# Designing a minibinder for a putative pre-16S rRNA nuclease

The target is a putative pre-16S rRNA nuclease from Candidatus Marinimicrobia.

Target sequence: MDGRILAIDPGGRRVGLALTDPLRIIASPFKTLLINNEDDALKQILQVIVDQEVVEIVVGLPINNRREDSAQTTRVRAFIEKLKSVVTQPVHIIDESYSSVEAERMLHAMGKKVGDDKGALDRLAATVILEQFLAESRR

Starting binder: SVEAKLRAAKKMLNYIIITIVLAMAAVYENVGPDTPEGKAQLTFLAEQRRREIDRARDKIEELERQQ

Predicted complex (target, then binder):
């Protein structure tokens, strides 16, 4: 039995979430969390994990990015380690370094069209992370 | 180089995935994800695109074996 996968885009004050159905057929945008601090983020994520019966977690991280952003990468890695310390579910990492400029522009444009708020792009980005994990794991 | 081909293949996979996400967002906008029709269209779209994803993954795995 497969069970739901939660994908997290840990973008600072807003955290984008995407979720699969229990059979992992569809990855869907789910929610954007508004975050006061890291402990608040973890608490809200833990509540989602319980409410949605999440069995696996995926977090996006730019690895081997041609853009040198060690501060952002460091912050996300610290978040991942803290998340691992408070959940029982496996936490996987998806390398976000292979996007194209054209593809990112298309995603951003759709985020503005679909969402009437700031959170729509965050949810779509989390959905991309989740679809990439499904592509890797279905093999 | 094999390394350059591998990077290109991984970028192609990312592009395919983003187009899937955009197609699903269009279903959300035009049909709604919670209707029976919307759920059916999202499922069909995910399965139809699976072959493209599998082909792209096959290429990546072939190139990884060459490293």
């Amino acid at each position: 039995m497969d069970g739901r996968i939660l994908a997290i885009d840990p973008g600072g004050r807003r955290v984008g979430l995407a979720l699969t159905d229990p059979l992992r057929i569809i990855a869907s945008p789910f929610k954007t969390l508004l975050i006061n601090n890291e402990d608040d983020a973890l608490k809200q994520i833990l509540q989602v994990i319980v409410d949605q019966e999440v069995v696996e977690i995926v977090v996006g991280l730019p690895i081997n990015n041609r853009r040198e952003d060690s501060a952002q990468t460091t912050r996300v890695r610290a978040f991942i380690e803290k998340l691992k310390s408070v959940v029982t579910q496996p936490v996987h990492i998806i390398d976000e370094s292979y996007s194209s400029v054209e593809a990112e522009r298309m995603l951003h444009a759709m985020g503005k069209k679909v969402g009437d708020d700031k959170g729509a792009l965050d949810r779509l980005a989390a959905t991309v992370i989740l679809e990439q994990f499904l592509a890797e794991s279905r093999r | 180089s094999v390394e350059a081909k591998l990077r290109a293949a991984k970028k192609m996979l990312n592009y395919i995935i983003i187009t899937i996400v955009l197609a699903m967002a269009a279903v959300y906008e035009n049909v709604g994800p919670d209707t029976p029709e919307g759920k059916a269209q999202l499922t069909f779209l995910a399965e139809q695109r699976r072959r493209e994803i599998d082909r792209a993954r096959d290429k990546i795995e072939e190139l990884e074996r060459q490293q």

The structures and outcomes described here are all computed; no binding has been measured.

## R50K

Relative to the working design, here the starting binder, predicted binding is essentially unchanged with R50K. Arg50, on the binder's helix 2, lies near the target's Arg138, an unfavorable pairing of like charges. Lys50 makes only slight contact with the target's Arg139, and the nearby contacts of Arg57 and Glu61 with Arg139 disappear. Lysine keeps the positive charge, which may be why so little changes overall. The working design stays as it was.

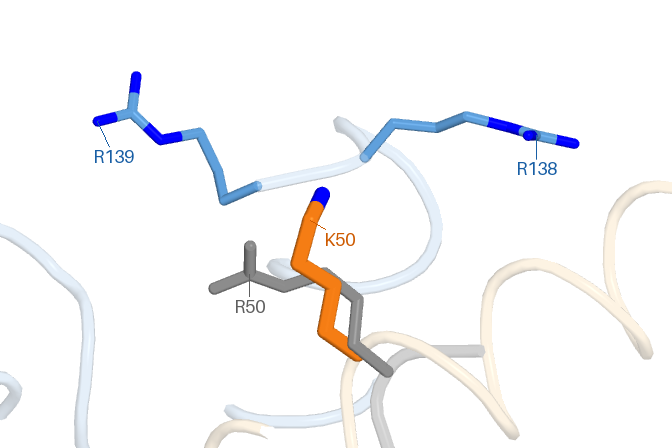
Close-up of R50K near the target's Arg138 and Arg139, with the old side chain in gray, the new one in orange and the target's residues in blue. Each close-up shows one of several predicted models, with close polar atoms joined by dashes; the discussion ignores those that don't recur across predictions.

## Y28R with E47M

The Y28R and E47M substitutions together greatly enhance predicted affinity for the target. On helix 1, Tyr28 hydrogen-bonds to the target's Ser28 and packs against Pro29. Arg28 keeps both contacts and adds a hydrogen bond to the backbone of Ala27. On helix 2, Glu47 has no steady contact, while Met47 packs against the target's Ile25. Arginine's extra hydrogen bonding and methionine's greasy side chain both plausibly suit their surroundings, but this variant can't divide the credit. Both mutations are carried forward.

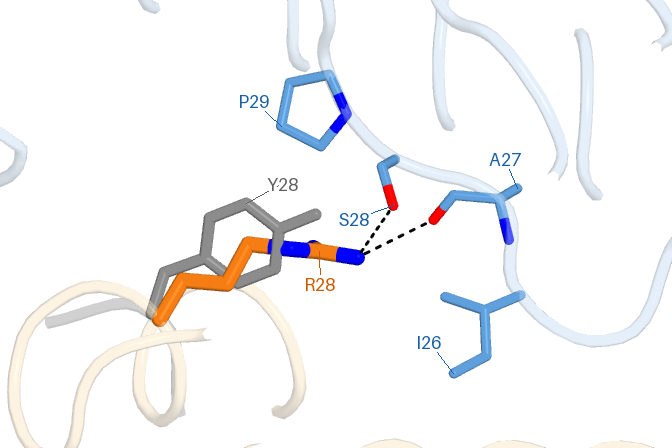
Close-up of Y28R beside the target's Ile26, Ala27, Ser28 and Pro29.

## E29Q with R50G

Adding E29Q and R50G to the binder should make binding much weaker. Glu29, on helix 1, packs against the target's Val114, and Gln29 loses that contact. Arg50 packs against Arg138; Gly50 has no side chain with which to replace it. Contacts from Arg7 to Tyr98 and from Asp54 to Arg139 vanish too. Lost side-chain contact is a likely contributor, though the two mutations can't be separated. The working design is kept.

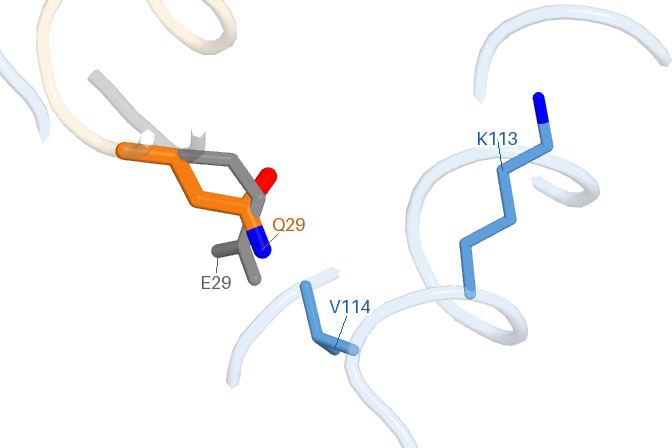
Close-up of E29Q beside the target's Lys113 and Val114.

## R7I with D58Y

The variant with R7I and D58Y shows about the same predicted binding as the working design. Arg7, on helix 1, packs against the target's Tyr98, which Ile7 only grazes. On helix 2, Asp58 forms a salt bridge with Arg139, and the uncharged Tyr58 can't. Neighboring contacts to Arg139 from Asp54 and Arg57 also go. The contacts alone would suggest a loss, so they don't explain this result. Neither mutation is carried forward.

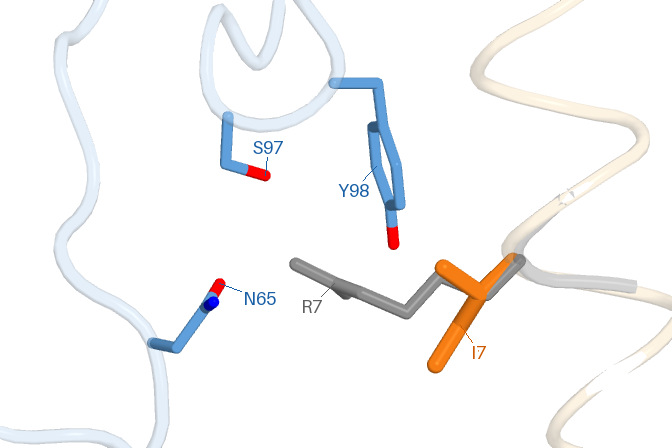
Close-up of R7I with the target's Asn65, Ser97 and Tyr98.

## T19F with R57K

With T19F and R57K on the binder, predicted binding is far down against the working design. Thr19 touches the target's Met106 only lightly, whereas Phe19 packs against it. Lys57 gives up Arg57's packing on Arg139 but gains packing on Ala135 and a hydrogen bond to its backbone. Meanwhile, helix 1 loses contacts from Arg7 and Lys10 to Tyr98, and from Asn14 to Ser99. Phenylalanine's bulk may disturb that end of the helix, but the pair leaves this unproven. The working design stands.

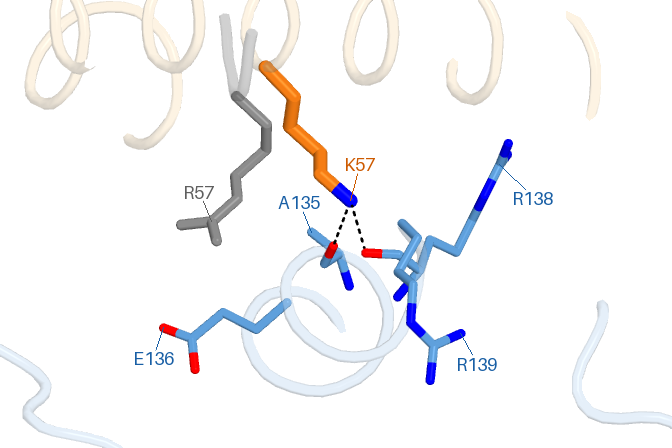
Close-up of R57K with the target's Ala135, Glu136, Arg138 and Arg139.

## I18Y with R28Y

Relative to the working design, predicted binding deteriorates sharply with I18Y and R28Y. Ile18, on helix 1, packs against the target's Ala103 and Val128. Tyr18 reaches those and also Ser99, Glu104 and Leu107. Tyr28 keeps the hydrogen bond to Ser28 but loses the one to Ala27's backbone. More contacts at position 18 don't rescue the variant; tyrosine's polar hydroxyl and larger size may fit poorly among mostly nonpolar neighbors. The shares of the two mutations are unresolved, and neither is kept.

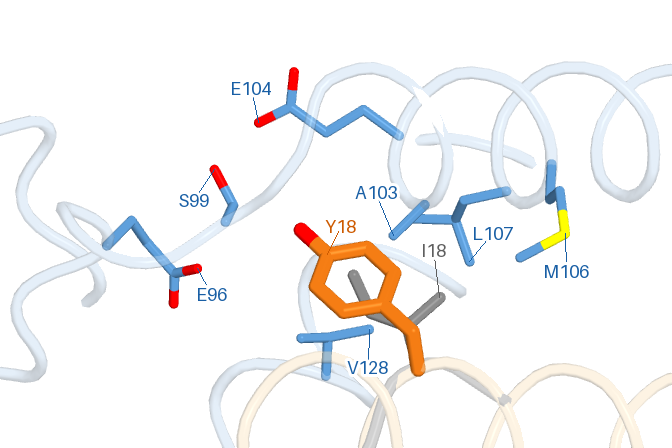
Close-up of I18Y with the target's Glu96, Ser99, Ala103, Glu104, Met106, Leu107 and Val128.

## A25I with L42M

The A25I and L42M substitutions together strongly reduce predicted affinity for the target. Ala25, on helix 1, packs against the target's Met110; Ile25 also reaches Pro29, Val114 and Leu124. On helix 2, Met42 packs against Ile26, which Leu42 only brushes. Yet Leu22 loses Leu107, and Arg28 loses its hydrogen bond to Ala27's backbone. The added bulk may push established contacts out of place, although the pair doesn't show which mutation matters more. The working design is unchanged.

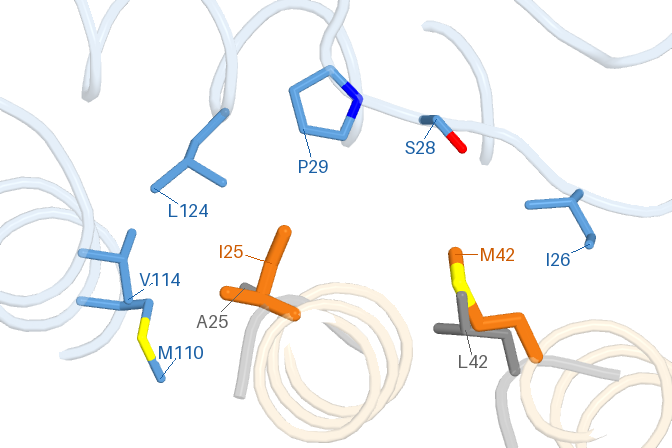
Close-up of A25I and L42M with the target's Ile26, Ser28, Pro29, Met110, Val114 and Leu124.

## L13I with R28M

Adding L13I and R28M to the binder should make binding much weaker. Residue 13, on helix 1, has no steady target contact as either leucine or isoleucine. Met28 still packs against the target's Ser28 and Pro29, but both of Arg28's hydrogen bonds are gone. Losing that polar pairing is the more visible change, though L13I can't be ruled out as a contributor. Neither mutation is carried forward.

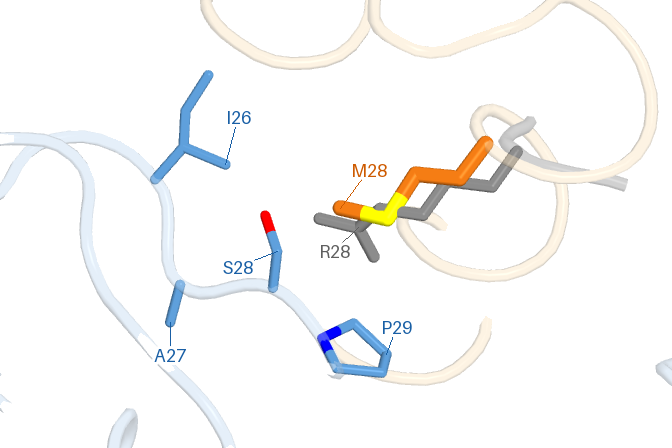
Close-up of R28M with the target's Ile26, Ala27, Ser28 and Pro29.

## K10E with T35S

The variant with K10E and T35S shows greatly reduced predicted binding. In the working design, Lys10 on helix 1 packs against the target's Tyr98, while Thr35, in the loop between helices, has no steady contact. For the variant, the model gives no docked arrangement reliable enough to compare contacts. Reversing the charge at position 10 may be harmful, but T35S came with it. The working design remains.

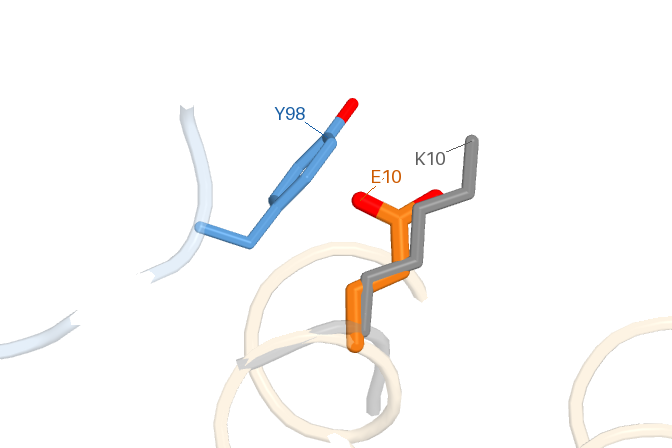
Close-up of K10E, laid onto the earlier design's pose, beside the target's Tyr98.

## K10Y with Y15L

With K10Y and Y15L on the binder, predicted binding is far down against the working design. Lys10 packs against the target's Tyr98, and Tyr15, further along helix 1, packs against Met106. The variant's placement on the target is too uncertain to say what replaces these contacts. Both mutations alter residues that touch the target, one gaining an aromatic ring and the other losing one, so the cause stays open. Neither is kept.

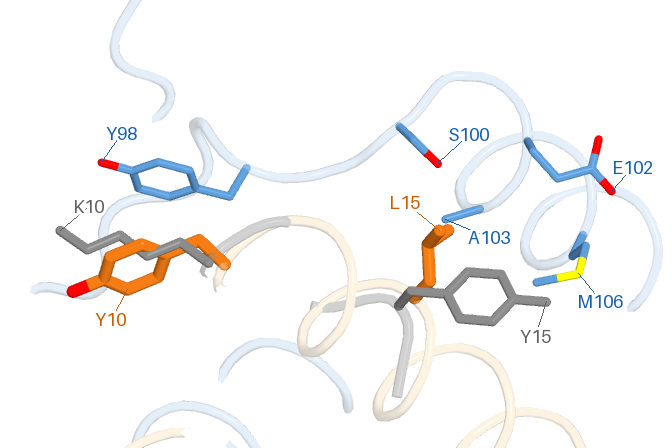
Close-up of K10Y and Y15L, laid onto the earlier design's pose, with the target's Tyr98, Ser100, Glu102, Ala103 and Met106.

## I18F with E61R

Relative to the working design, predicted binding deteriorates sharply with I18F and E61R. Phe18 keeps Ile18's packing on the target's Ala103 and Val128 and adds Leu107. On helix 2, Glu61 forms a salt bridge with Arg139 that Arg61 loses. Asp54's salt bridge and Arg57's packing on the same arginine go as well. Placing a positive charge near Arg139 is a plausible problem, but I18F may also contribute. The working design stays.

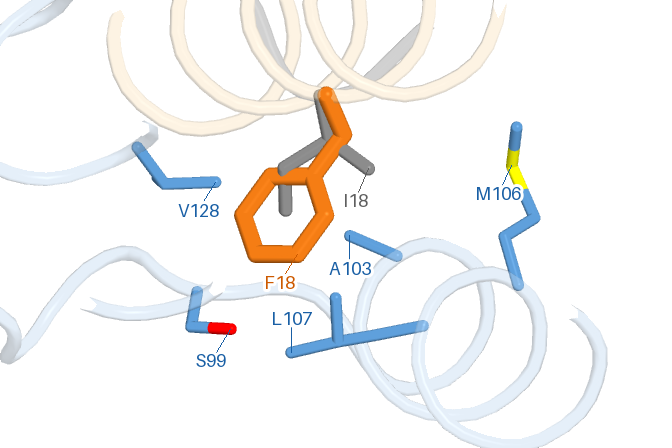
Close-up of I18F with the target's Ser99, Ala103, Met106, Leu107 and Val128.

## A46L

The A46L substitution strongly reduces predicted affinity for the target. Ala46, on helix 2, packs against the target's Ile25. Leucine is also nonpolar but considerably larger, and the model no longer places the binder with confidence. Since this mutation stands alone, the loss belongs to it; a lack of room for the extra bulk is a reasonable inference. Ala46 is retained.

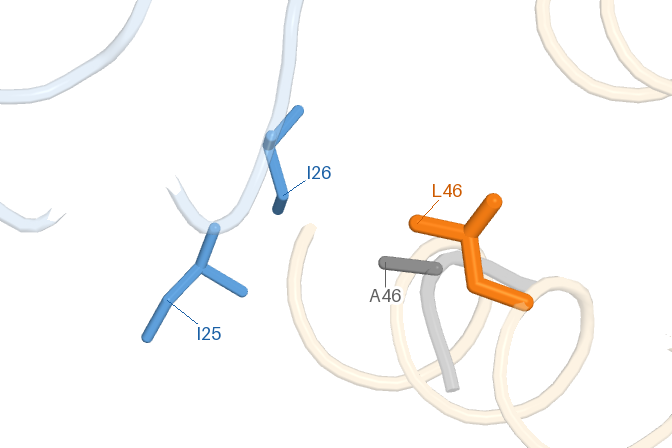
Close-up of A46L, laid onto the earlier design's pose, with the target's Ile25 and Ile26.

## I20H

Adding I20H to the binder should make binding tighter. Ile20, on helix 1, has no steady target contact. His20 packs against the target's Glu131 and hydrogen-bonds to it. A polar side chain probably suits this acidic neighbor better than a purely nonpolar one. I20H joins the working design.

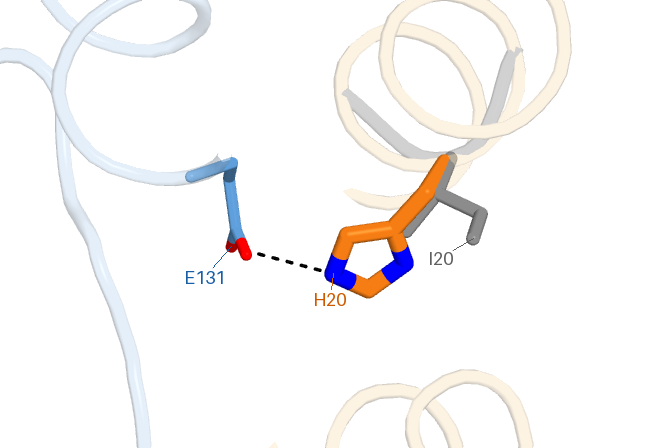
Close-up of I20H beside the target's Glu131.

## L42Y with D58R

The variant with L42Y and D58R shows greatly reduced predicted binding. Tyr42 packs against the target's Ile26, but Arg58 loses Asp58's salt bridge with Arg139. Helix 1 also gives up packing on Tyr98 from Lys10, Lys11 and Asn14. Swapping a negative charge for a positive one near Arg139 is a likely liability, though L42Y shares the variant. Neither mutation is carried forward.

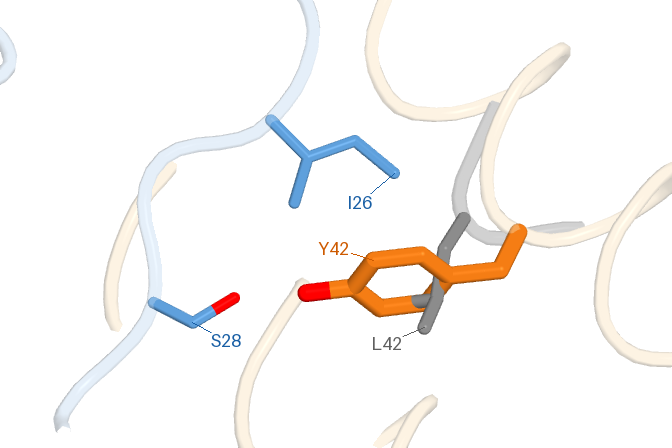
Close-up of L42Y with the target's Ile26 and Ser28.

## R57F

With R57F on the binder, predicted binding is up against the working design. Arg57, on helix 2, packs against the target's Ala135 and Arg139, but its charge matches that of Arg139. Phe57 keeps both packing contacts and adds Glu136, although Ile53 loses its contact with Ala135. Removing the like charge while keeping a broad packing surface may explain the gain. R57F is carried forward.

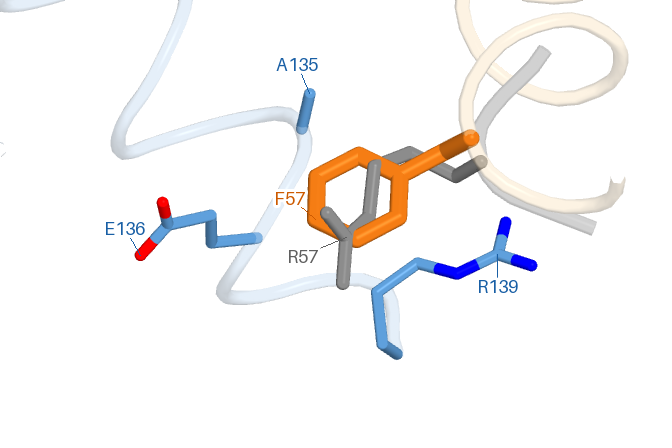
Close-up of R57F with the target's Ala135, Glu136 and Arg139.

## R28Y

Relative to the working design, predicted binding deteriorates sharply with R28Y. Tyr28 still hydrogen-bonds to the target's Ser28 and packs against Pro29, but the hydrogen bond to Ala27's backbone is lost. This time the mutation is alone, so Arg28's value is isolated in this context. Its additional hydrogen bonding is the likeliest reason. Arg28 stays.

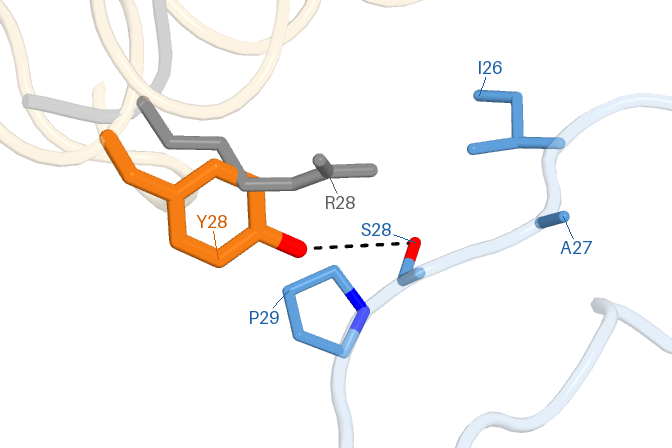
Close-up of R28Y with the target's Ile26, Ala27, Ser28 and Pro29.

## E61D

The E61D substitution is roughly neutral for predicted affinity. Glu61, on helix 2, packs against the target's Arg139 and forms a salt bridge with it. The shorter Asp61 loses the packing but keeps the salt bridge, and the retained negative charge may be what matters. The working design keeps Glu61.

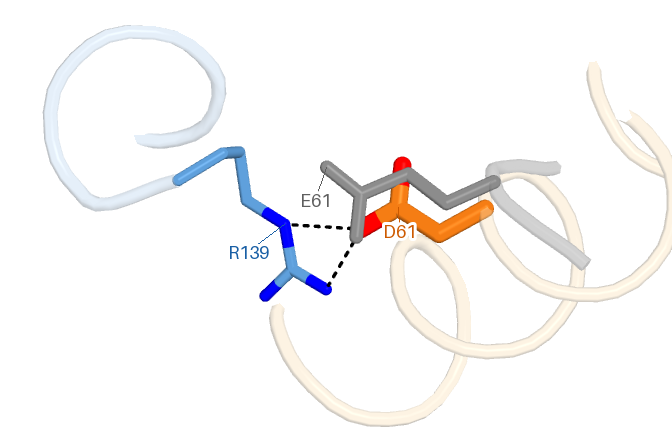
Close-up of E61D beside the target's Arg139.

## L42F with I53V

Adding L42F and I53V to the binder should make binding weaker. Phe42, like Leu42, only skims the target's Ile26. Val53 packs against Ala135, which Ile53 touches lightly. Elsewhere, Ala46 loses Ile25, and Asp54's salt bridge moves from Arg138 to Arg139. These mixed contacts don't clearly explain the loss or assign it to either mutation. Neither is kept.

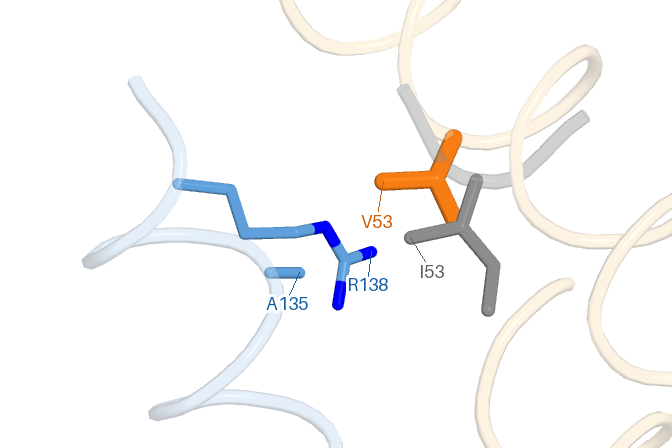
Close-up of I53V with the target's Ala135 and Arg138.

## The final design

The best design overall carries Y28R, E47M, I20H and R57F, and its predicted binding is far better than the starting binder's.

Final binder: SVEAKLRAAKKMLNYIIITHVLAMAAVRENVGPDTPEGKAQLTFLAMQRRREIDRAFDKIEELERQQ

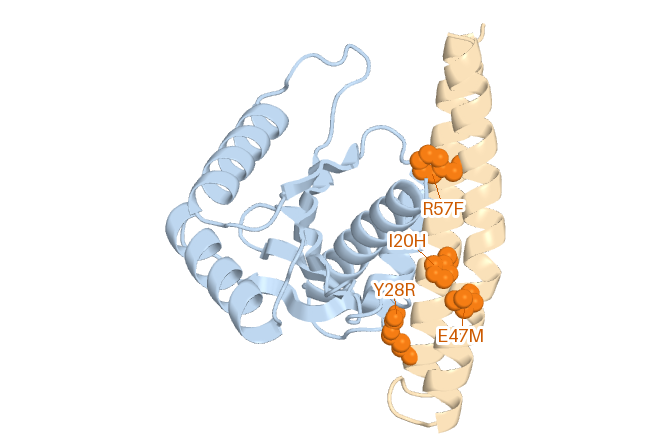
The whole final complex, with the target in pale blue, the binder in pale orange and the side chains that differ from the start as orange spheres.

## What this target wants from a binder

The predictions favor a helix 1 whose nonpolar residues, including Ile18, Val21, Leu22 and Ala25, cover the target's Ala103, Met106, Leu107, Met110, Thr127 and Val128. Larger side chains at 18 and 25 add contacts yet accompany large losses, always alongside another mutation. Lys10, against Tyr98, is also best left alone on present evidence.

Two polar positions on that helix stand out. Arg28 suits the Ala27–Ser28 stretch: tyrosine alone is much worse, and methionine fares badly in a pair. His20 suits Glu131.

On helix 2, position 46 wants a small residue near Ile25, and position 57 favors an aromatic one beside Ala135, Glu136 and Arg139. Met47 may help against Ile25, but its effect is never isolated. No replacement for Leu42 helps, though each was tried in company.

Near Arg138 and Arg139, negative charge is the sensible default. Position 61 tolerates aspartate, while arginine at 58 or 61 appears only in variants that do much worse. The rule isn't absolute, since D58Y with R7I changes little. Above all, a new contact is not a gain if it costs the binder its overall fit.